Biochemist: We start with a 90-residue minibinder against a DUF7674 family protein from Rhizobium.

The target sequence is: MFEPLLEADPSFREKWERFQNEYRSEDELPLYLALSDFARHLIENLETGNTLRFDGIFDVVERWHVDGDPYVQEAATIGLLEDLQNTNLHREKTCPEDFLPWLRPATRVWWARVHEFWGSDTKPIGAL

The starting design is: MLSVFLQMFEYIKHGRRQGLSPETIADMLVEIFYDDRRDIASFARRMGIRSVEDLEEYVEELAAEFGFPLDSVDVDIALEVLKRLIELAQ

How does it sit on the target?

Structural biologist: The structures and binding effects here are all computed, not measured. The binder's first helix lies against target Y32 and L33, with its N-terminal backbone hydrogen-bonded to target E82. Its second helix reaches target N86, N88 and W118, and its third rests F66 against target E74 and I78. Residues belong to the binder unless I assign them to the target.

Biochemist: The starting design is the current lead. If L2Y+H14T+D36H were built, would it bind better?

Structural biologist: Probably not; it is predicted to fall far short. In the lead, L2 touches target I78, H14 hydrogen-bonds to target E26, and D36 to target N86 and N88. The variant has no reliable pose. Bulkier rings at 2 and 36 or a shorter side chain at 14 could each be responsible.

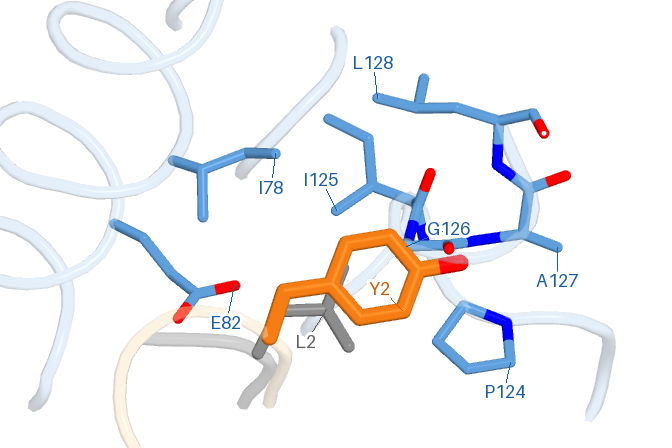
L2Y is overlaid on the earlier pose near target I78 and E82, with the old side chain gray, the new one orange and target residues blue. Throughout, dashed lines are the polar contacts of just the one model drawn; the text follows the consensus of the predictions, so the two can differ.

Biochemist: How does Y58F+E65R affect affinity?

Structural biologist: Predicted affinity drops sharply, and the binder cannot be placed with confidence. Both positions are on helix 3, where Y58 has no steady target contact and E65 only grazes the target's C-terminal tail. The contacts don't explain this loss.

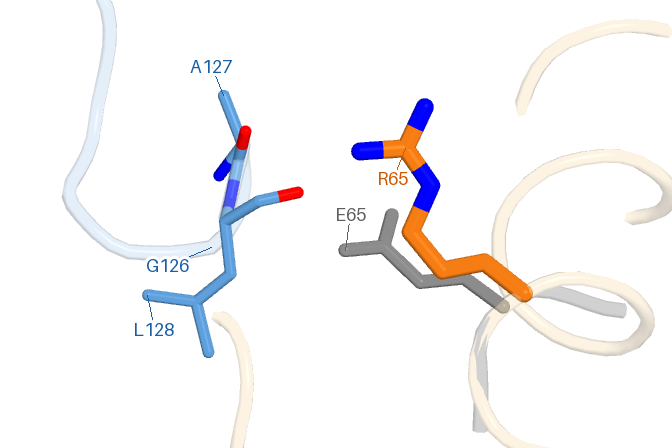
E65R is overlaid on the earlier pose beside target G126, A127 and L128.

Biochemist: Does D36S+F43N bring stronger binding?

Structural biologist: No, modelled binding weakens greatly, leaving the pose uncertain. On helix 2, serine may be too short to keep D36's hydrogen bonds to target N86 and N88. F43 has no steady target contact, but a polar replacement might disturb the binder's own packing.

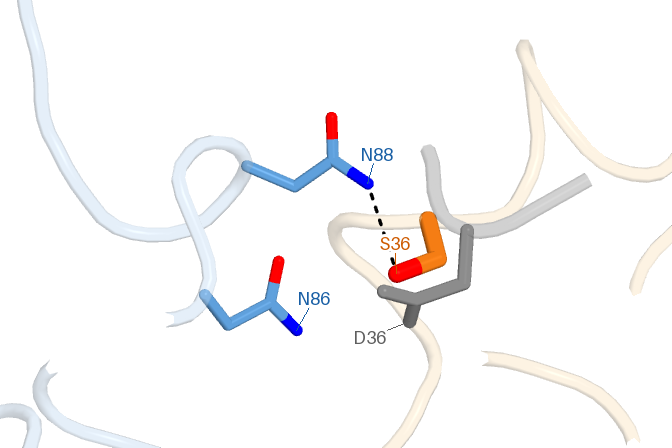
D36S is shown with target N86 and N88.

Biochemist: Does E10D+D36K raise, lower or preserve binding?

Structural biologist: It lowers predicted binding severely, with no dependable pose. E10 on helix 1 hydrogen-bonds to the backbone of target L31, Y32 and L33. Exposed NH groups at the start of a helix suit a carboxylate, and aspartate, one carbon shorter, may not reach them. D36K also reverses a charge at the interface.

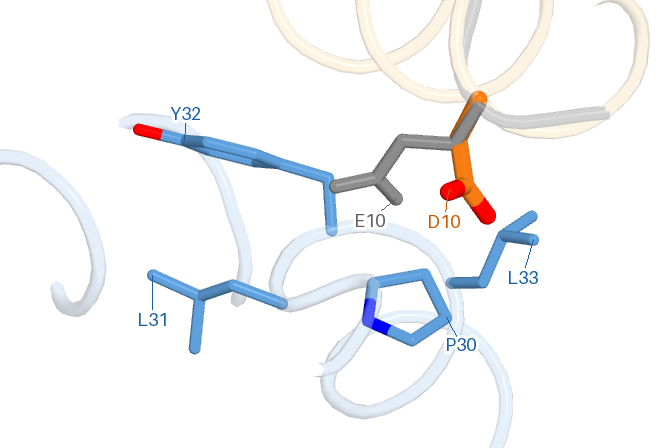
E10D is overlaid on the earlier pose against target P30 through L33.

Biochemist: Would an L6K+E10Q+D36N variant beat the current lead?

Structural biologist: Probably not; it is expected to bind far worse. No clear pose emerges. L6K puts a charge where leucine lies against target Y32, while the other mutations turn hydrogen-bonding carboxylates into neutral amides, which are generally weaker acceptors.

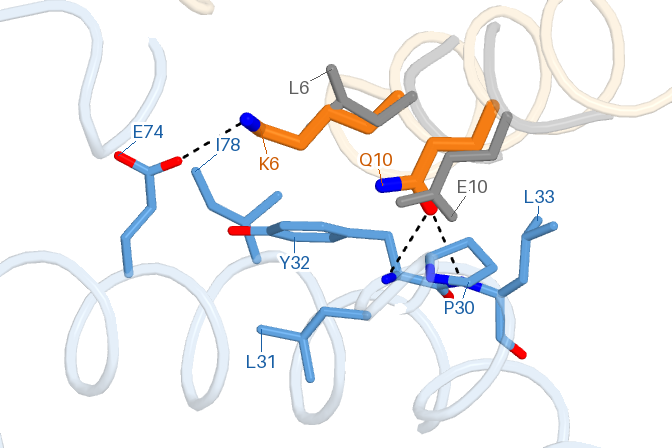
E10Q and L6K are shown with target P30 through L33, E74 and I78.

Biochemist: What is the effect of L6W+R17L on affinity?

Structural biologist: Computed affinity falls steeply, and the placement is unresolved. Leucine cannot form R17's salt bridges from helix 1 to target E26 and D27, and tryptophan may be too large beside target Y32.

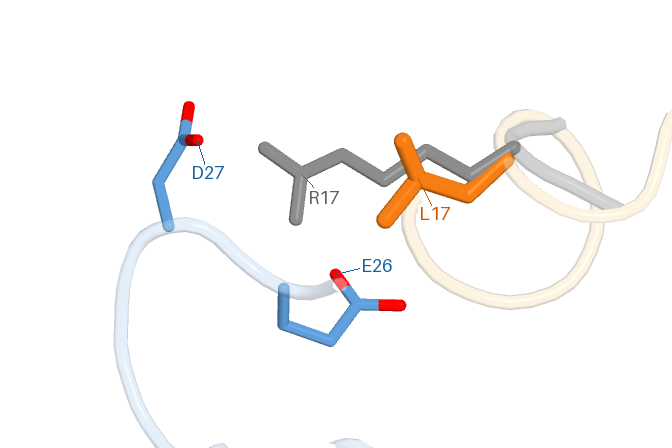
R17L is overlaid on the earlier pose near target E26 and D27.

Biochemist: Does L6N+Q7N strengthen binding?

Structural biologist: No, predicted binding is much weaker. Q7 lies against target Y32, L33 and S36 and hydrogen-bonds to target D83. Without a trustworthy pose, I can only infer that asparagine is too short at 7, too polar at 6, or both.

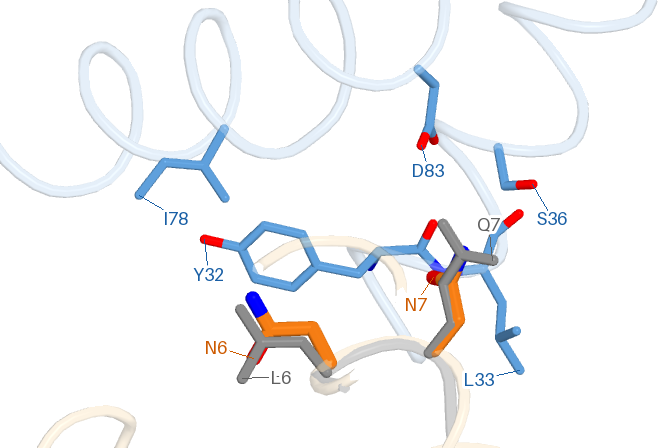
Q7N and L6N are overlaid on the earlier pose near target Y32, L33, S36 and D83.

Biochemist: Does S42R+Y58F+P69R move binding up, down or neither?

Structural biologist: Up, in the prediction, so this becomes the current lead. S42 and Y58 had no steady target contacts; now R42 on helix 2 brushes target W118, and F58, lacking the hydroxyl, meets target L128. Loop position 69 still has no steady partner, and R17 loses its salt bridge to target D27. The added packing may help, though no mutation is isolated.

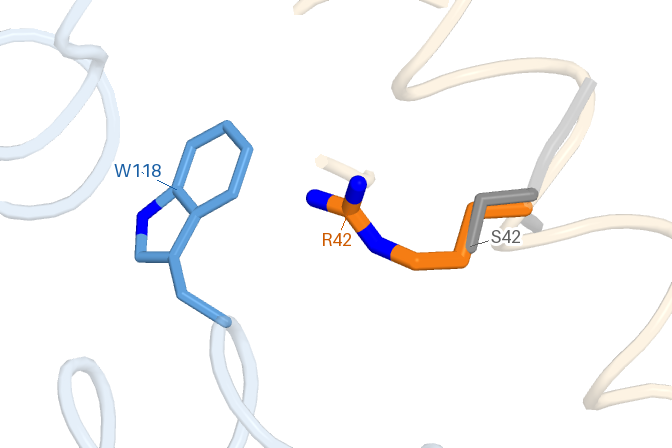
S42R is shown beside target W118.

Biochemist: If Y11R+E65R were added, would it beat that lead?

Structural biologist: Most likely, yes; predicted binding improves, and both mutations carry forward. R11 keeps the tyrosine's contact with target L33. In the previous lead E65 sits near target E74, acid beside acid. R65 instead forms a salt bridge there, and also touches target L128 and hydrogen-bonds to its backbone. Turning repulsion into attraction is a plausible reason, but Y58F+E65R fares badly on the starting design, so any benefit seems to depend on the surrounding sequence.

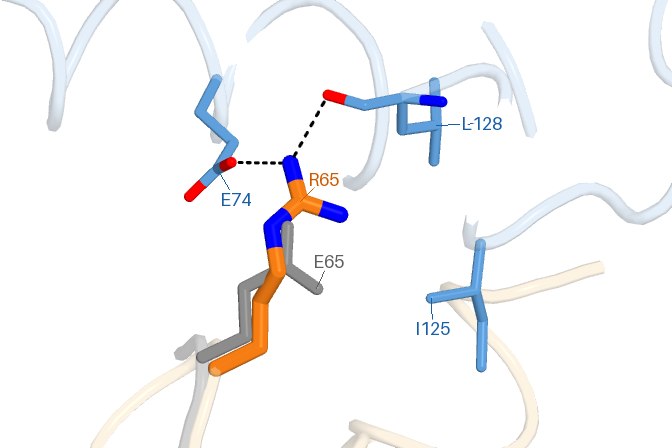
E65R is shown with target E74, I125 and L128.

Biochemist: What does L6F+E10D do to affinity?

Structural biologist: Modelled affinity decreases greatly, with no reliable pose. The shorter acid may again miss the backbone of target L31 through L33, and phenylalanine may crowd target Y32 where leucine fits.

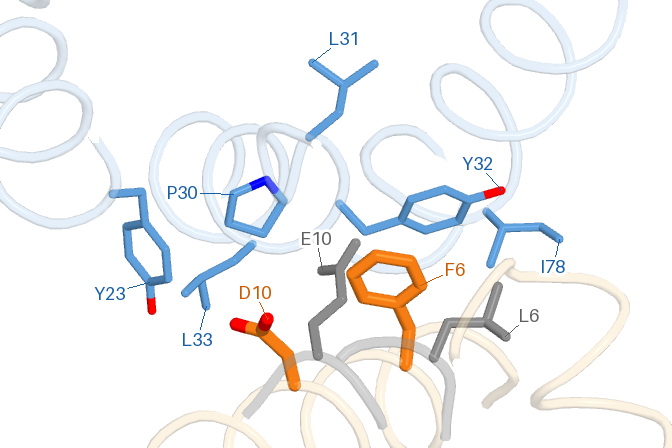
E10D and L6F are shown with target Y23, P30 through L33 and I78.

Biochemist: Does D39Y+R65Y give stronger binding than the current lead?

Structural biologist: No, binding is predicted to weaken. Y39 on helix 2 still touches target W118 but loses the aspartate's hydrogen bond to target N88. Y65 contacts target I125 and trades the salt bridge with target E74 for a hydrogen bond. F43 also loses contact with target P124. The new rings apparently don't repay these losses.

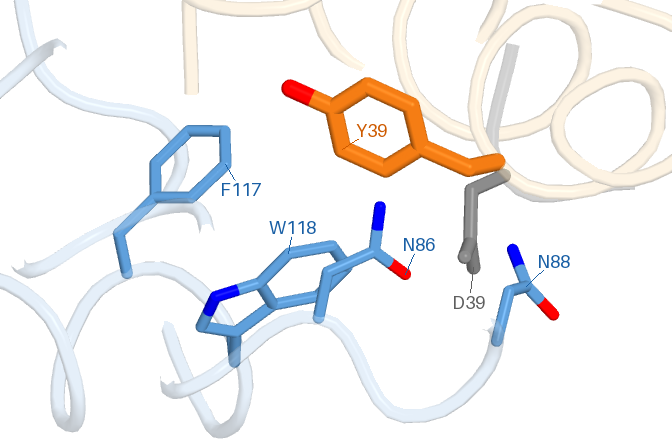
D39Y is shown with target N86, N88, F117 and W118.

Biochemist: Is binding raised, lowered or preserved by F43L+F58L?

Structural biologist: Raised, by prediction, and this becomes the current lead. Position 43 shifts from target P124 to target W118, while L58 only skims target I125, which F58 rested against. L2 gains contact with that isoleucine, although D39 leaves target W118 and M47 leaves target K123 and P124. Smaller hydrophobic side chains may let the target's tail settle better.

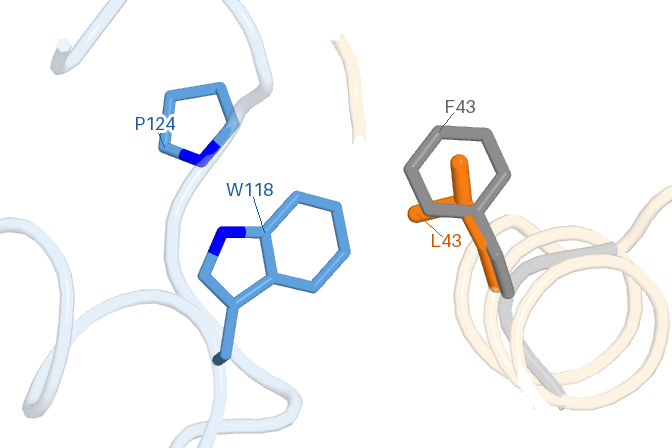
F43L is shown with target W118 and P124.

Biochemist: Suppose L2E+R17N were built. Would it outdo this lead?

Structural biologist: Probably not; its computed binding is far weaker. E2 keeps its contact with target I78 and its backbone hydrogen bond, but loses target I125 and brings a negative charge close to target E82. N17 has only a hydrogen bond to target E26 in place of a salt bridge, and L43 loses target W118. Both ends of helix 1 seem less suited to this acidic surface.

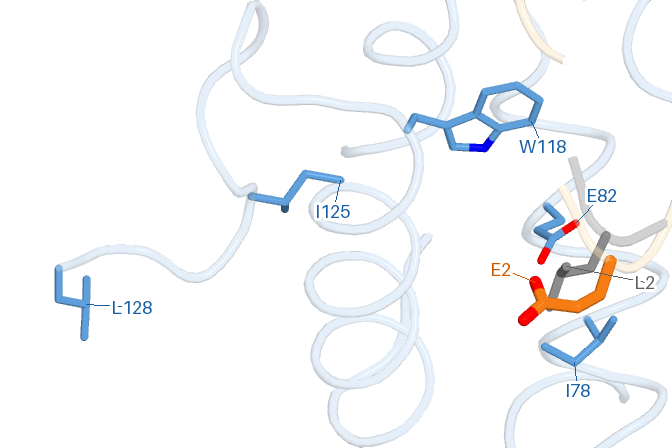
L2E is shown with target I78, E82 and I125.

Biochemist: How does affinity respond to L2H+S3F+F66T?

Structural biologist: It is predicted to fall heavily, and the pose is uncertain. Phenylalanine cannot make S3's side-chain hydrogen bond to target D83. L2 and F66 both lie against target I78, so more polar replacements probably cover that hydrophobic spot poorly.

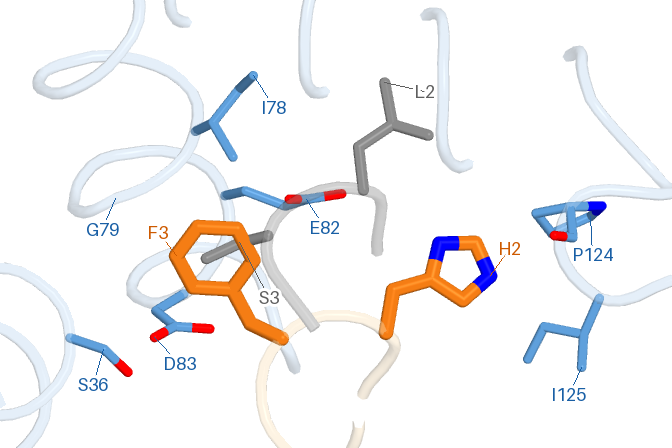
S3F and L2H are shown with target I78, E82, D83 and I125.

Biochemist: Does R11K+D35K+D36Q tighten binding?

Structural biologist: No, expected binding is far weaker, with no settled pose. R11 touches target L33, and D35 bonds to target N88 through its own backbone, roles lysine could in principle fill. Disturbing D36's hydrogen bonds to target N86 and N88 is a plausible cause, but this step doesn't isolate it.

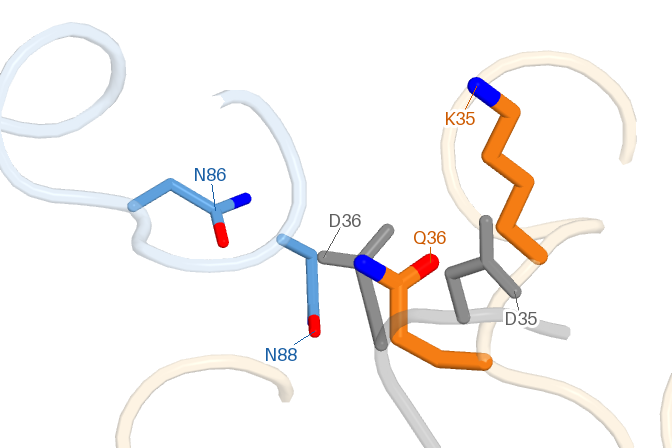
D36Q and D35K are shown with target N86 and N88.

Biochemist: Does L6M+L43W increase, reduce or maintain binding?

Structural biologist: It reduces predicted binding. M6 keeps the contact with target Y32, while W43 meets target F117 instead of W118. S3 and D39 gain packing, but L2 and M47 lose target I125, and R46 loses its hydrogen bond to the backbone of target F117. The large ring may displace the target's tail.

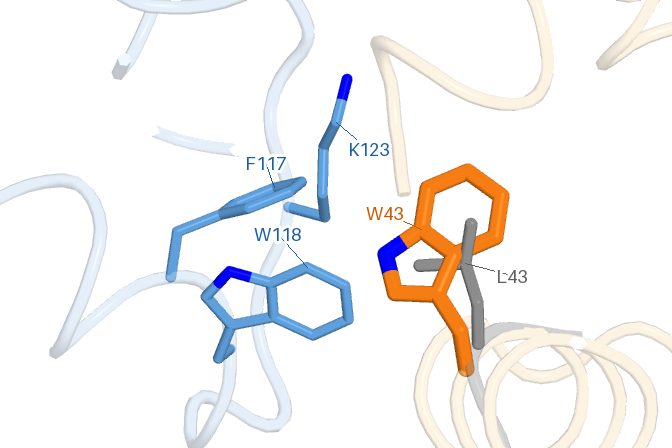
L43W is shown with target F117, W118 and K123.

Biochemist: Would L2Y+D36R+R42W, if made, surpass the current lead?

Structural biologist: Probably not; it is modelled as far weaker. Y2 gives up packing against target I78 and I125 for a hydrogen bond to the latter's backbone. R36 gains a salt bridge to target D83, but sits near the positive target R40 and loses the bonds to target N86 and N88. W42 rests on target W118 as L43 leaves it. The new contacts seem a poor exchange.

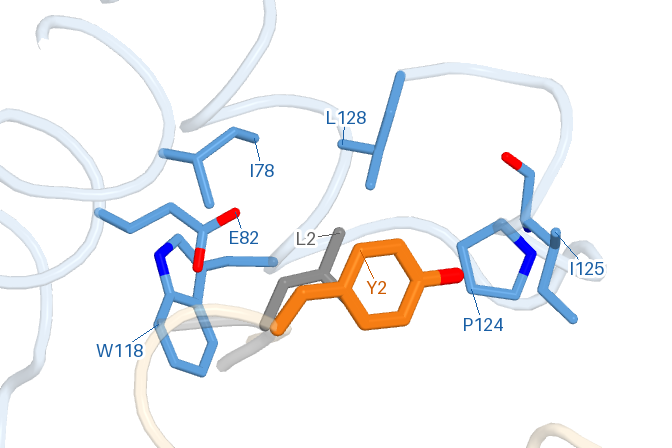
L2Y is shown with target I78, E82 and I125.

Biochemist: What happens to affinity with E10K+D36R+R46Y?

Structural biologist: Predicted affinity drops sharply, and no dependable pose remains. Lysine cannot accept the backbone hydrogen bonds that E10 does, and D36R reverses another charge. Tyrosine may also fail to replace R46's bonds from helix 2 to the backbone of target F117 and S120.

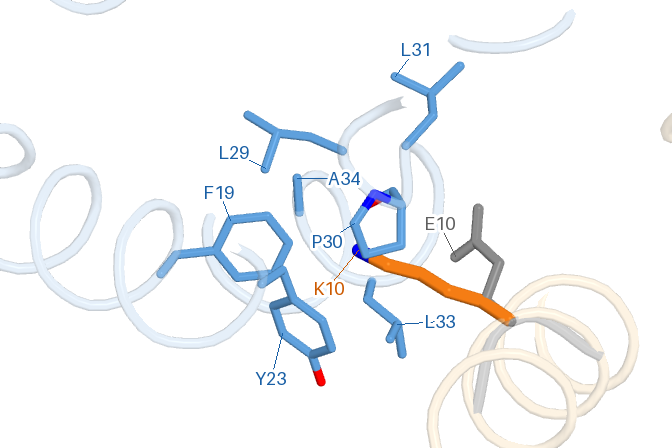
E10K is overlaid on the earlier pose near target P30, L31 and L33.

Biochemist: Which design is best overall?

Structural biologist: The lead from the F43L+F58L step, which has a confidently modelled interface and is predicted to bind far better than the start. Altogether it carries Y11R+S42R+F43L+Y58L+E65R+P69R.

Its sequence is: MLSVFLQMFERIKHGRRQGLSPETIADMLVEIFYDDRRDIARLARRMGIRSVEDLEELVEELAARFGFRLDSVDVDIALEVLKRLIELAQ

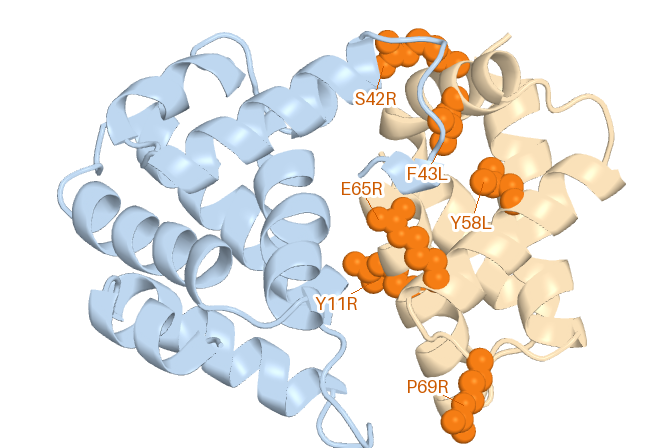
The final complex shows the target in pale blue and the binder in pale orange, with side chains that differ from the start as orange spheres.

Biochemist: So what does this target want from a binder?

Structural biologist: Every step combines mutations, so preferences at single positions are inferences. On helix 1, the predictions favor leucine at 2 against target I78 and I125, leucine at 6 against target Y32, and the polar S3 and Q7 bonding to target D83. They favor a full-length glutamate at 10 for the backbone of target L31 through L33, with H14 and R17 facing target E26.

On helix 2, they favor aspartates at 36 and 39 for the target's N86 and N88 patch, a medium-sized hydrophobic residue at 43 against target W118, and arginine at 46 for the nearby target backbone. On helix 3, they favor leucine at 58, phenylalanine at 66 against target I78 and, in this sequence context, arginine at 65 beside target E74.

They disfavor replacing E10 or D36, putting an acid near target E82, giving up the salt bridges to target E26 and E74, placing polar or bulky side chains at 2 and 6, and using tryptophan at 43.